The starting design was an 83-residue minibinder against the UPF0301 protein CMG36_02995 from a Marinimicrobia bacterium. Its N-terminal strand lay between two target strands, and two helices covered the neighbouring surface. All structures and changes in binding were computed, not measured.

Target sequence: MQDNLFSKSVIFVCEHNSNGAVGLIINKRLDDMLSSQIYSDLNRKTDANLNRHSPLYIGGPVSVERGIMLHDKEIFVNNSVKVSDNLFMSSHIDILEKAHENKDCKFKFMMGYSGWSSGQLEDEVENGDWMIQDASSDFVFNCEDEQMWEAAIGSYGFDISNLSSHGGKA

Starting design: SVIIPPDNPELKLFFKMQRFALALLYKTDPDVDKKEFYKKFNKFLEKFMKKLEEQGKSVENLTPEDIEELEKAVEEFVKEFAQ

Predicted starting complex, target first:
Amino acid sequence: MQDNLFSKSVIFVCEHNSNGAVGLIINKRLDDMLSSQIYSDLNRKTDANLNRHSPLYIGGPVSVERGIMLHDKEIFVNNSVKVSDNLFMSSHIDILEKAHENKDCKFKFMMGYSGWSSGQLEDEVENGDWMIQDASSDFVFNCEDEQMWEAAIGSYGFDISNLSSHGGKA
Amino acid sequence: SVIIPPDNPELKLFFKMQRFALALLYKTDPDVDKKEFYKKFNKFLEKFMKKLEEQGKSVENLTPEDIEELEKAVEEFVKEFAQ
């Protein structure tokens, strides 16, 4: 288990192949003041009208200066990678601007990502460091951040109170 | 797909046993409904761990023999599920 950043994290695995894996933490928000400043800087640089109160996430510890967006509507065919039904990934700043223009588009904008070298994610999964779960677009965009880990654990029949048997009341 | 970490050693053991069970399951039934399998499997594991607790055991003091017993029980569960 890595440090506090990954504690009760939910990581969307956006790439997993023989060269390694790339993931985005989807339930860890940046501080509101820092988020607002980043959006304000983006609005200045791009002459956009992004909502400065929108959440901004920590996607992981790698390349924290780079922005990545997950979104549920196709915006530009050539600028987005379709991951599944109603789930797209983009790394171009102009996609964030277009997502704000589409009132029906849900999105999460995040700084940085998580990376695994060749074979590393597979070894960590076998060691019990991660459980793999299918995730819908609805789960990614609509599940409350602070409840997301518990919701994922509970969806497969785990009862977390029973798993901490020495801490429970008889 | 998402990945989620365990928040305690018992859950970490459960994640490991899930992977072991899934590997066995794919040898016999690659088209299985994974969600139903995991729900039943996790309840099976909870029952198994409760029996160990009645014997005064916990995840921290499991012997290699206890792990072998658990692995054999998992093999039997997978065979029964695949029927």
């Amino acid at each position: 288990m890595q440090d506090n950043l990954f504690s009760k994290s939910v990581i969307f695995v956006c790439e997993h192949n023989s060269n390694g894996a790339v993931g985005l933490i989807i339930n860890k928000r940046l501080d509101d003041m820092l988020s607002s400043q980043i959006y304000s800087d983006l609005n200045r640089k791009t002459d956009a009208n992004l909502n400065r109160h929108s959440p901004l996430y920590i996607g992981g510890p790698v390349s924290v200066e780079r922005g990545i967006m997950l979104h549920d509507k196709e915006i530009f065919v050539n600028n987005s990678v379709k991951v599944s039904d109603n789930l797209f990934m983009s790394s171009h700043i102009d996609i964030l601007e277009k997502a704000h223009e589409n009132k029906d588009c849900k999105f999460k904008f995040m700084m940085g990502y998580s990376g695994w070298s060749s074979g590393q994610l597979e070894d960590e999964v076998e060691n019990g460091d991660w459980m793999i779960q299918d995730a819908s677009s609805d789960f990614v965009f609509n599940c409350e951040d602070e409840q997301m880990w518990e919701a994922a654990i509970g969806s497969y029949g785990f009862d977390i109170s029973n798993l901490s048997s020495h801490g429970g009341k008889a | 797909s998402v990945i989620i970490p365990p928040d305690n050693p018992e859950l970490k053991l459960f994640f490991k046993m899930q992977r072991f069970a899934l590997a066995l399951l794919y040898k016999t039934d690659p088209d299985v409904d994974k969600k139903e399998f995991y729900k039943k499997f996790n309840k099976f594991l909870e029952k198994f761990m409760k029996k160990l607790e009645e014997q005064g055991k916990s995840v921290e003091n499991l012997t290699p023999e206890d792990i072998e017993e658990l692995e054999k029980a998992v093999e039997e569960f997978v065979k029964e599920f695949a029927q």

Binder residues 1–4 formed backbone hydrogen bonds with target V13, Q133, I11 and M131. The first helix placed L11, F14 and F15 around target F158, while the second reached target Y156. Each step mutated the best design so far, called the parent.

Step 1 introduced S1A/I4L/K12Y. S1 had bonded to target V13 through its backbone, I4 had contacted target V10, M131, A152 and I153, and K12 had formed a salt bridge with target D129. Provided these mutations were present, the binder's hold was predicted to loosen. The backbone bonds survived, but L4 exchanged target V10 for W149, and Y12 touched only target G128. Losing the salt bridge may have contributed, and the parent was kept.

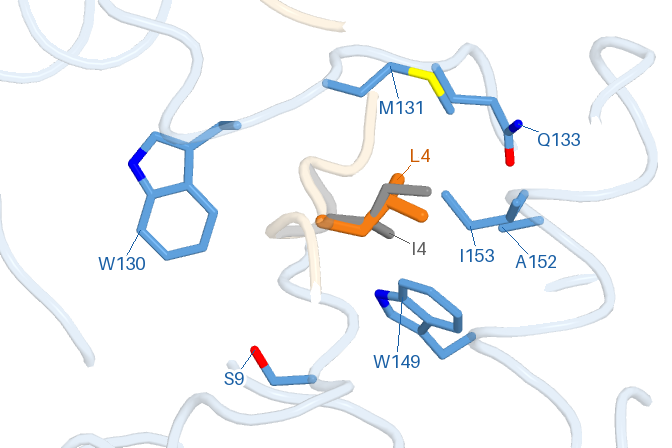
I4L near target M131, W149, A152 and I153, with the old side chain gray, the new one orange and target residues blue. Here and below, any dashes link polar atoms that lie close in one sampled model; the text follows the consensus of the predictions, so the two can differ.

Step 2 tested E10R/L11V/K39R. E10 had rested against target L163, L11 against target W149, F158 and L163, and K39 had grazed target Y156 and G157. With these mutations, the modelled binder held the target about as firmly. R10 had no steady contact, V11 retained only target F158, and R39 stayed marginal. Gains elsewhere, including I4 reaching target W149 and Y156, may have offset the losses. The parent was unchanged.

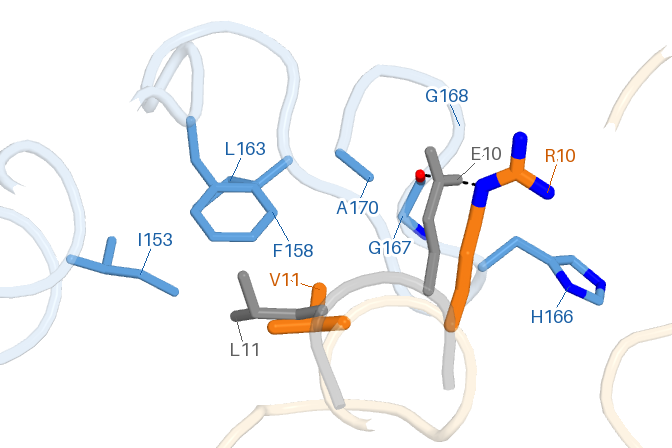
L11V and E10R near target I153, F158 and L163.

Step 3 made V2N/F15I/Y38V. V2 had sat among target V10, I11, F12, Q133 and A135, F15 had spanned target G128, W130, M131, I153 and F158, and Y38 had touched target Y156. The predicted outcome for binding was a decline. N2 added a hydrogen bond to target Q133 but lost I11 and F12 of the target, I15 kept only target M131 and F158, and V38 hardly reached the surface. Reduced nonpolar packing was the likely cost, and the variant was dropped.

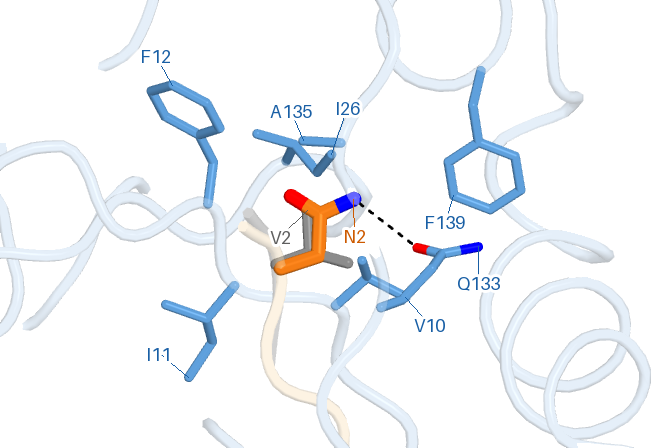
V2N near target V10, I11, F12 and Q133.

Step 4 introduced V2I/Q18D/Y38R/E46Q. V2 had occupied the site beside target F12, Q18 had touched target F158, Y38 had met target Y156, and E46 had skirted target residues 157–159 and N162. Predicted affinity after these mutations stood above that of the parent. I2 kept the valine's contacts and extended to target F139. D18 and R38 both met target M131, and R38 also retained target Y156 and bonded to the backbone of target I132. Q46 remained peripheral. Fuller packing and the added hydrogen bond plausibly helped, although no mutation was isolated. This variant became the parent.

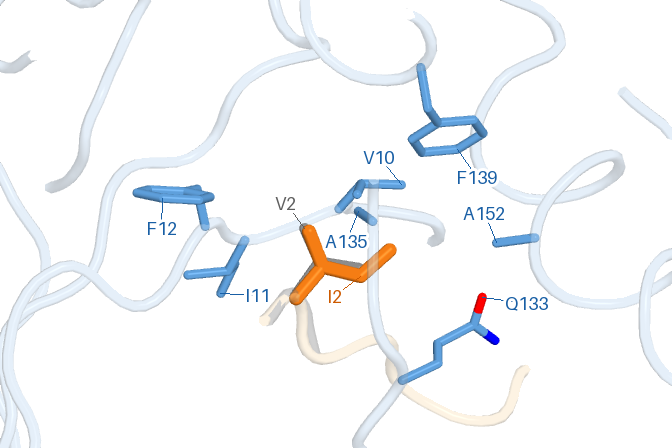
V2I near target V10, F12, A135 and F139.

Step 5 tested I3L/D7A/Q46E/K47E. I3 had nestled among target I11, V13, W116, W130 and I132, and D7 had touched target W149 and formed a salt bridge with target K8. Q46 had been marginal, and K47 had had no steady partner. With this set present, the hold was expected to loosen. L3 kept its contacts and added target L121, but A7 lost the salt bridge and the second helix lost contacts with target M131 and Y156. Those losses may have outweighed the gain, and the parent stayed.

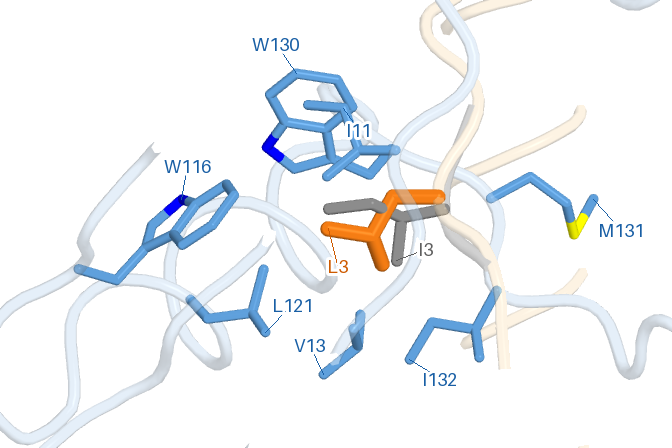
I3L near target I11, W116, L121 and W130.

Step 6 made I2T/P5L/K35E. I2 had reached target F12 and F139, P5 had lain against target W130 with a backbone hydrogen bond to target W149, and K35 had touched target Y156. The mutated binder was predicted to hold the target far less firmly. No reliable placement emerged, so contacts could not explain the result. A polar threonine in a nonpolar site, or a loop freed from proline's restraint, could have been responsible. The variant was discarded.

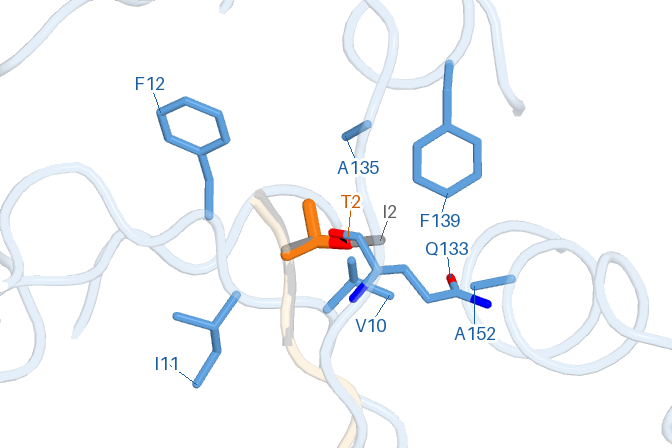
I2T near target V10, F12 and F139.

Step 7 changed the loop and first helix with P6L/L11F/F15Q. P6 had touched target D129, L11 target W149, F158 and L163, and F15 target G128, W130, M131 and I153. The computed outcome was a large decline in binding, and the parent was retained. The complex could not be modelled with confidence. Glutamine was presumably a poor substitute for an aromatic ring on this nonpolar patch, but its effect could not be separated from the others.

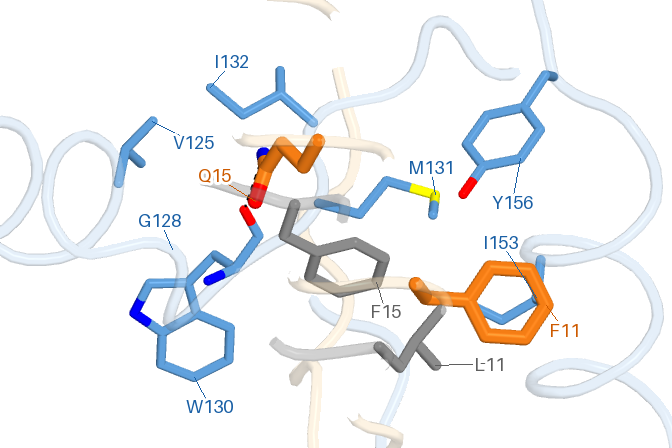
F15Q and L11F near target W130, M131 and I153.

Step 8 introduced I4F/D7F/F15M. I4 had fitted against target V10, W149, A152 and I153, D7 had paired with target K8, and F15 had covered target W130 and M131. Predicted affinity stood far below that of the parent, which was kept. The binding geometry was again uncertain. Crowding at position 4, loss of the charge at 7 and loss of the ring at 15 were all possible causes.

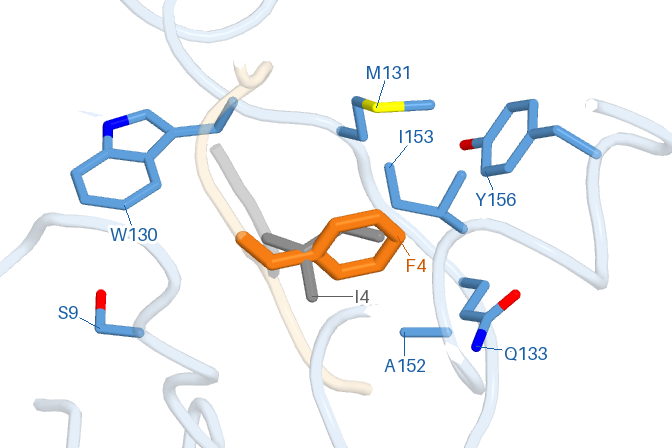
I4F near target M131, A152 and I153.

Step 9 tested E10L/L11M/R19Y. E10 had contacted target L163, L11 target W149, F158 and L163, and R19 target V125 and E126. Provided these mutations were present, the hold was predicted to tighten. L10 and Y19 kept the same partners, while M11 retained only target W149, so the contacts alone did not explain the gain. Replacing charged side chains beside target L163 and V125 may have buried more nonpolar surface. All three mutations passed into the new parent.

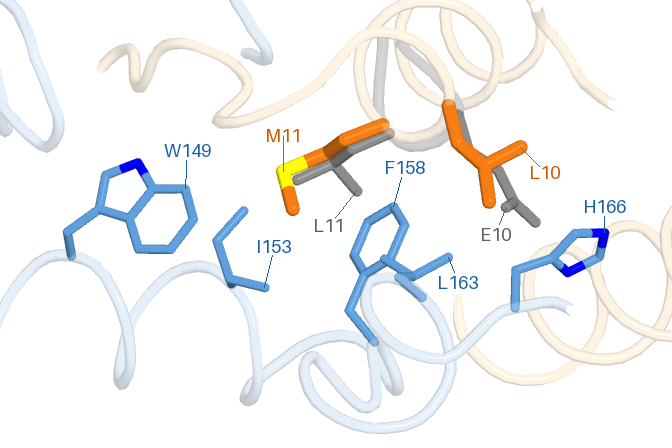
L11M and E10L near target W149, F158 and L163.

Step 10 made S1E/I2A/F15Y/N42D. S1 had paired with target V13, I2 had filled the site by target F12, and F15 had reached target I153 and F158. N42 had bonded to the backbone of target Y156. With these mutations, the modelled binder held far less firmly. E1 lay close to the like-charged target D134, A2 kept only its backbone bond, and Y15 lost target I153 and F158. D42 bonded instead to the backbone of target D159. Lost packing and charge repulsion probably both counted, and the variant was dropped.

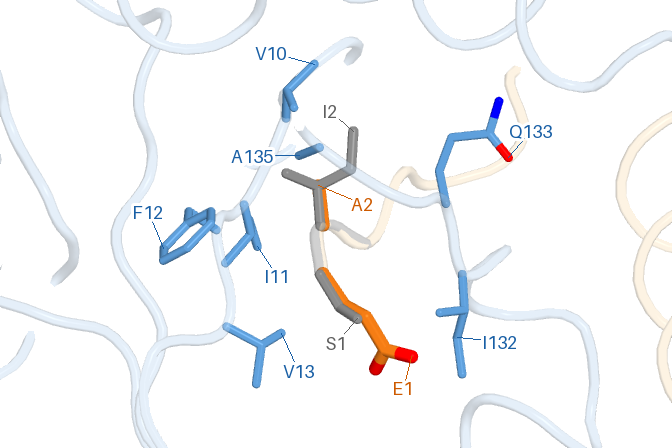
I2A and S1E near target F12, V13 and Q133.

Step 11 introduced I2V/I3T/K12M/Y19E. I2 and I3 had packed on opposite faces of the paired strands, K12 had bridged to target D129, and Y19 had rested on target V125 and E126. The predicted result for binding was a steep decline, leaving the parent in place. No dependable pose was obtained. Valine had served at position 2 in the starting design, so likelier causes were a polar residue at 3, the removed salt bridge, or a negative charge near target E126.

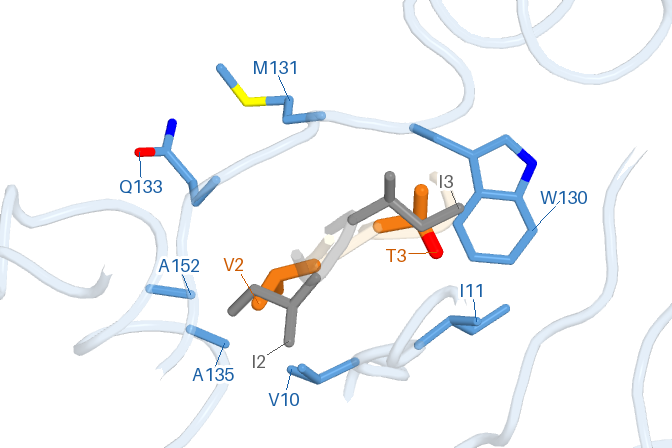
I3T and I2V near target V10, I11, W130 and Q133.

Step 12 tested L10M/F15W/E53S. L10 had touched target L163, F15 had covered the patch from target G128 to F158, and E53 had brushed target G167. Computed affinity stood below that of the parent. W15 retained all the phenylalanine's partners, M10 only grazed target L163, and S53 made no steady contact. Looser packing at 10 or a poorer fit of the larger ring might have accounted for this. The mutations were not kept.

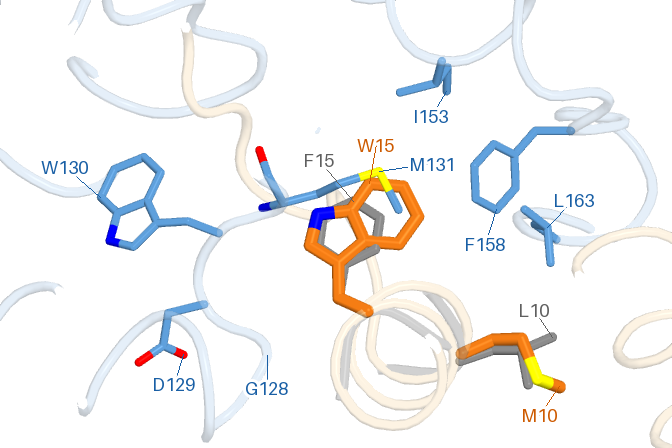
F15W and L10M near target W130, M131, F158 and L163.

Step 13 made F15Y/R38Q/K39L. F15 had occupied the same patch, R38 had engaged target M131, I132 and Y156, and K39 had touched target Y156. With this set present, the hold was predicted to loosen. Y15 preserved the ring's contacts this time, and L39 still met target Y156, but Q38 lost target M131 and the bond to target I132. Glutamine's shorter reach, or a hydroxyl in nonpolar surroundings at 15, may have been the cost. The parent stayed.

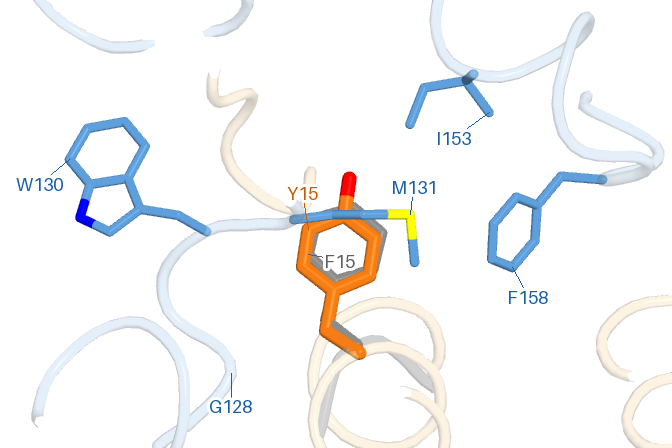
F15Y near target G128, W130, M131, I153 and F158.

Step 14 introduced I2W/I3F/P6Y/D18L. I2 had contacted target F12 and F139, I3 target W116 and W130, P6 target D129, and D18 target M131. The resulting binder was expected to hold the target much less firmly and was discarded. Its position on the target was unresolved. Large rings may have overfilled the sites on both faces of the strand, though no contacts were available to confirm this.

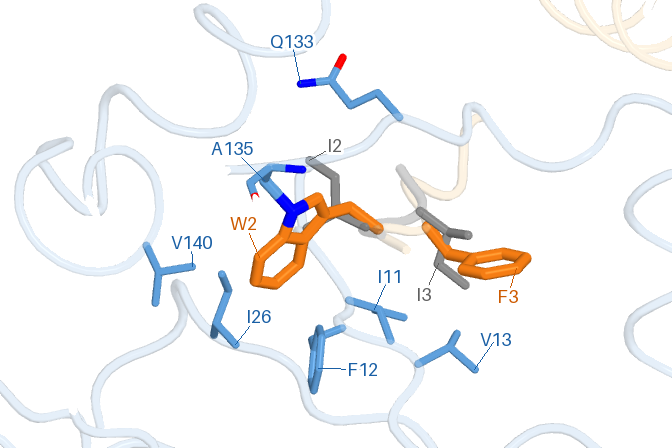
I3F and I2W near target I11, F12, V13 and Q133.

Step 15 tested I3Y/K16L/Q46Y/E53Y. I3 had lain against target I11 and W116, among others, and K16 against target N127 and G128, while Q46 and E53 had been peripheral. The modelled outcome was a large decline in binding. Y3 kept its backbone bond, but its side chain traded target I11 and W116 for L121 and V125. L16 kept its partners, Y46 gained target N162 and L163, and Y53 had no steady contact. The ring at 3 may have fitted poorly where isoleucine had sat, and the parent was retained.

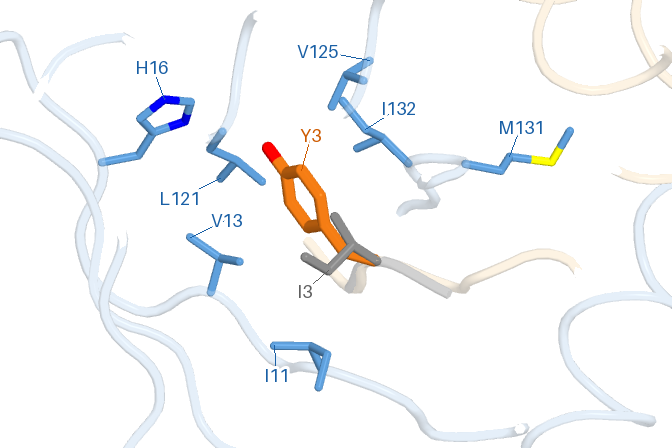
I3Y near target I11, V13, L121 and V125.

Step 16 made P6A/L10D/K35R/R38Q. P6 had touched target D129, L10 target L163, K35 target S155 and Y156, and R38 target M131, I132 and Y156. Predicted affinity stood far below that of the parent. A6 gained a backbone bond to target D129 and Q38 a hydrogen bond to target Y156. However, Q38 lost target M131 and I132, D10 scarcely met target L163, and R35 disengaged. The new bonds apparently did not compensate for the lost contacts, and the variant was dropped.

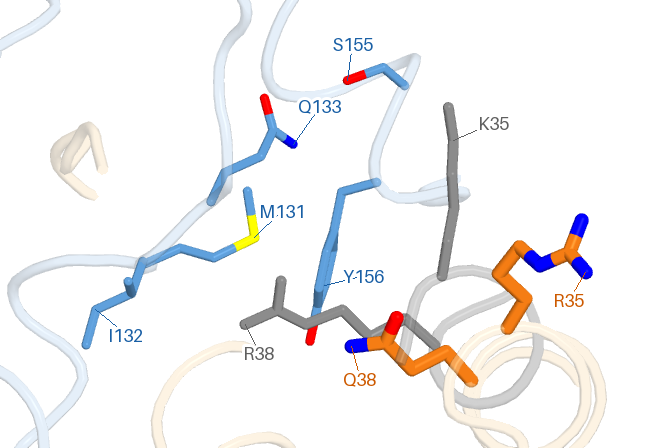
R38Q and K35R near target M131, I132, S155 and Y156.

The best design was the parent from step 9, carrying V2I/E10L/L11M/Q18D/R19Y/Y38R/E46Q. It was predicted to bind far better than the starting design, with a confidently modelled interface.

Final design: SIIIPPDNPLMKLFFKMDYFALALLYKTDPDVDKKEFRKKFNKFLQKFMKKLEEQGKSVENLTPEDIEELEKAVEEFVKEFAQ

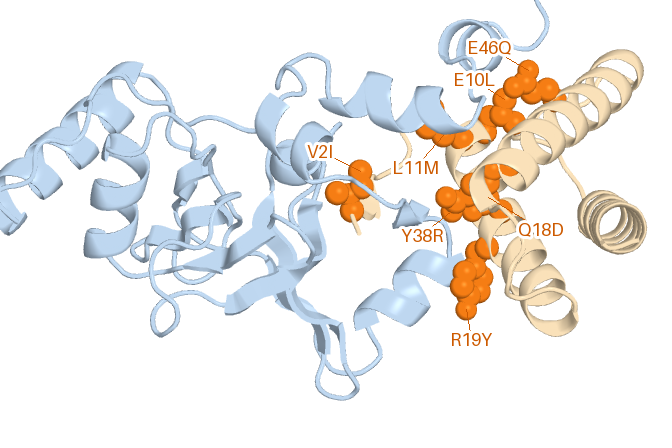
The final complex, with the target pale blue, the binder pale orange and side chains that differ from the start shown as orange spheres.

Because mutations always came in groups, the preferences at single positions remained inferences. The predictions favored a binder strand paired with the target's backbone and carrying isoleucine at 2, 3 and 4, facing target F12 and F139, W116 and W130, and A152 and I153, respectively. On the first helix they favored phenylalanine at 15 over target W130, M131, I153 and F158, lysine at 12 beside target D129, and the combination of L10, M11 and Y19 against target L163, W149 and V125. On the second they favored arginine at 38, long enough to span target Y156, M131 and the I132 backbone. The predictions argued against polar, very small or aromatic side chains at 2–4, replacing F15 or the prolines at 5 and 6, and placing an acid near target D134 or E126.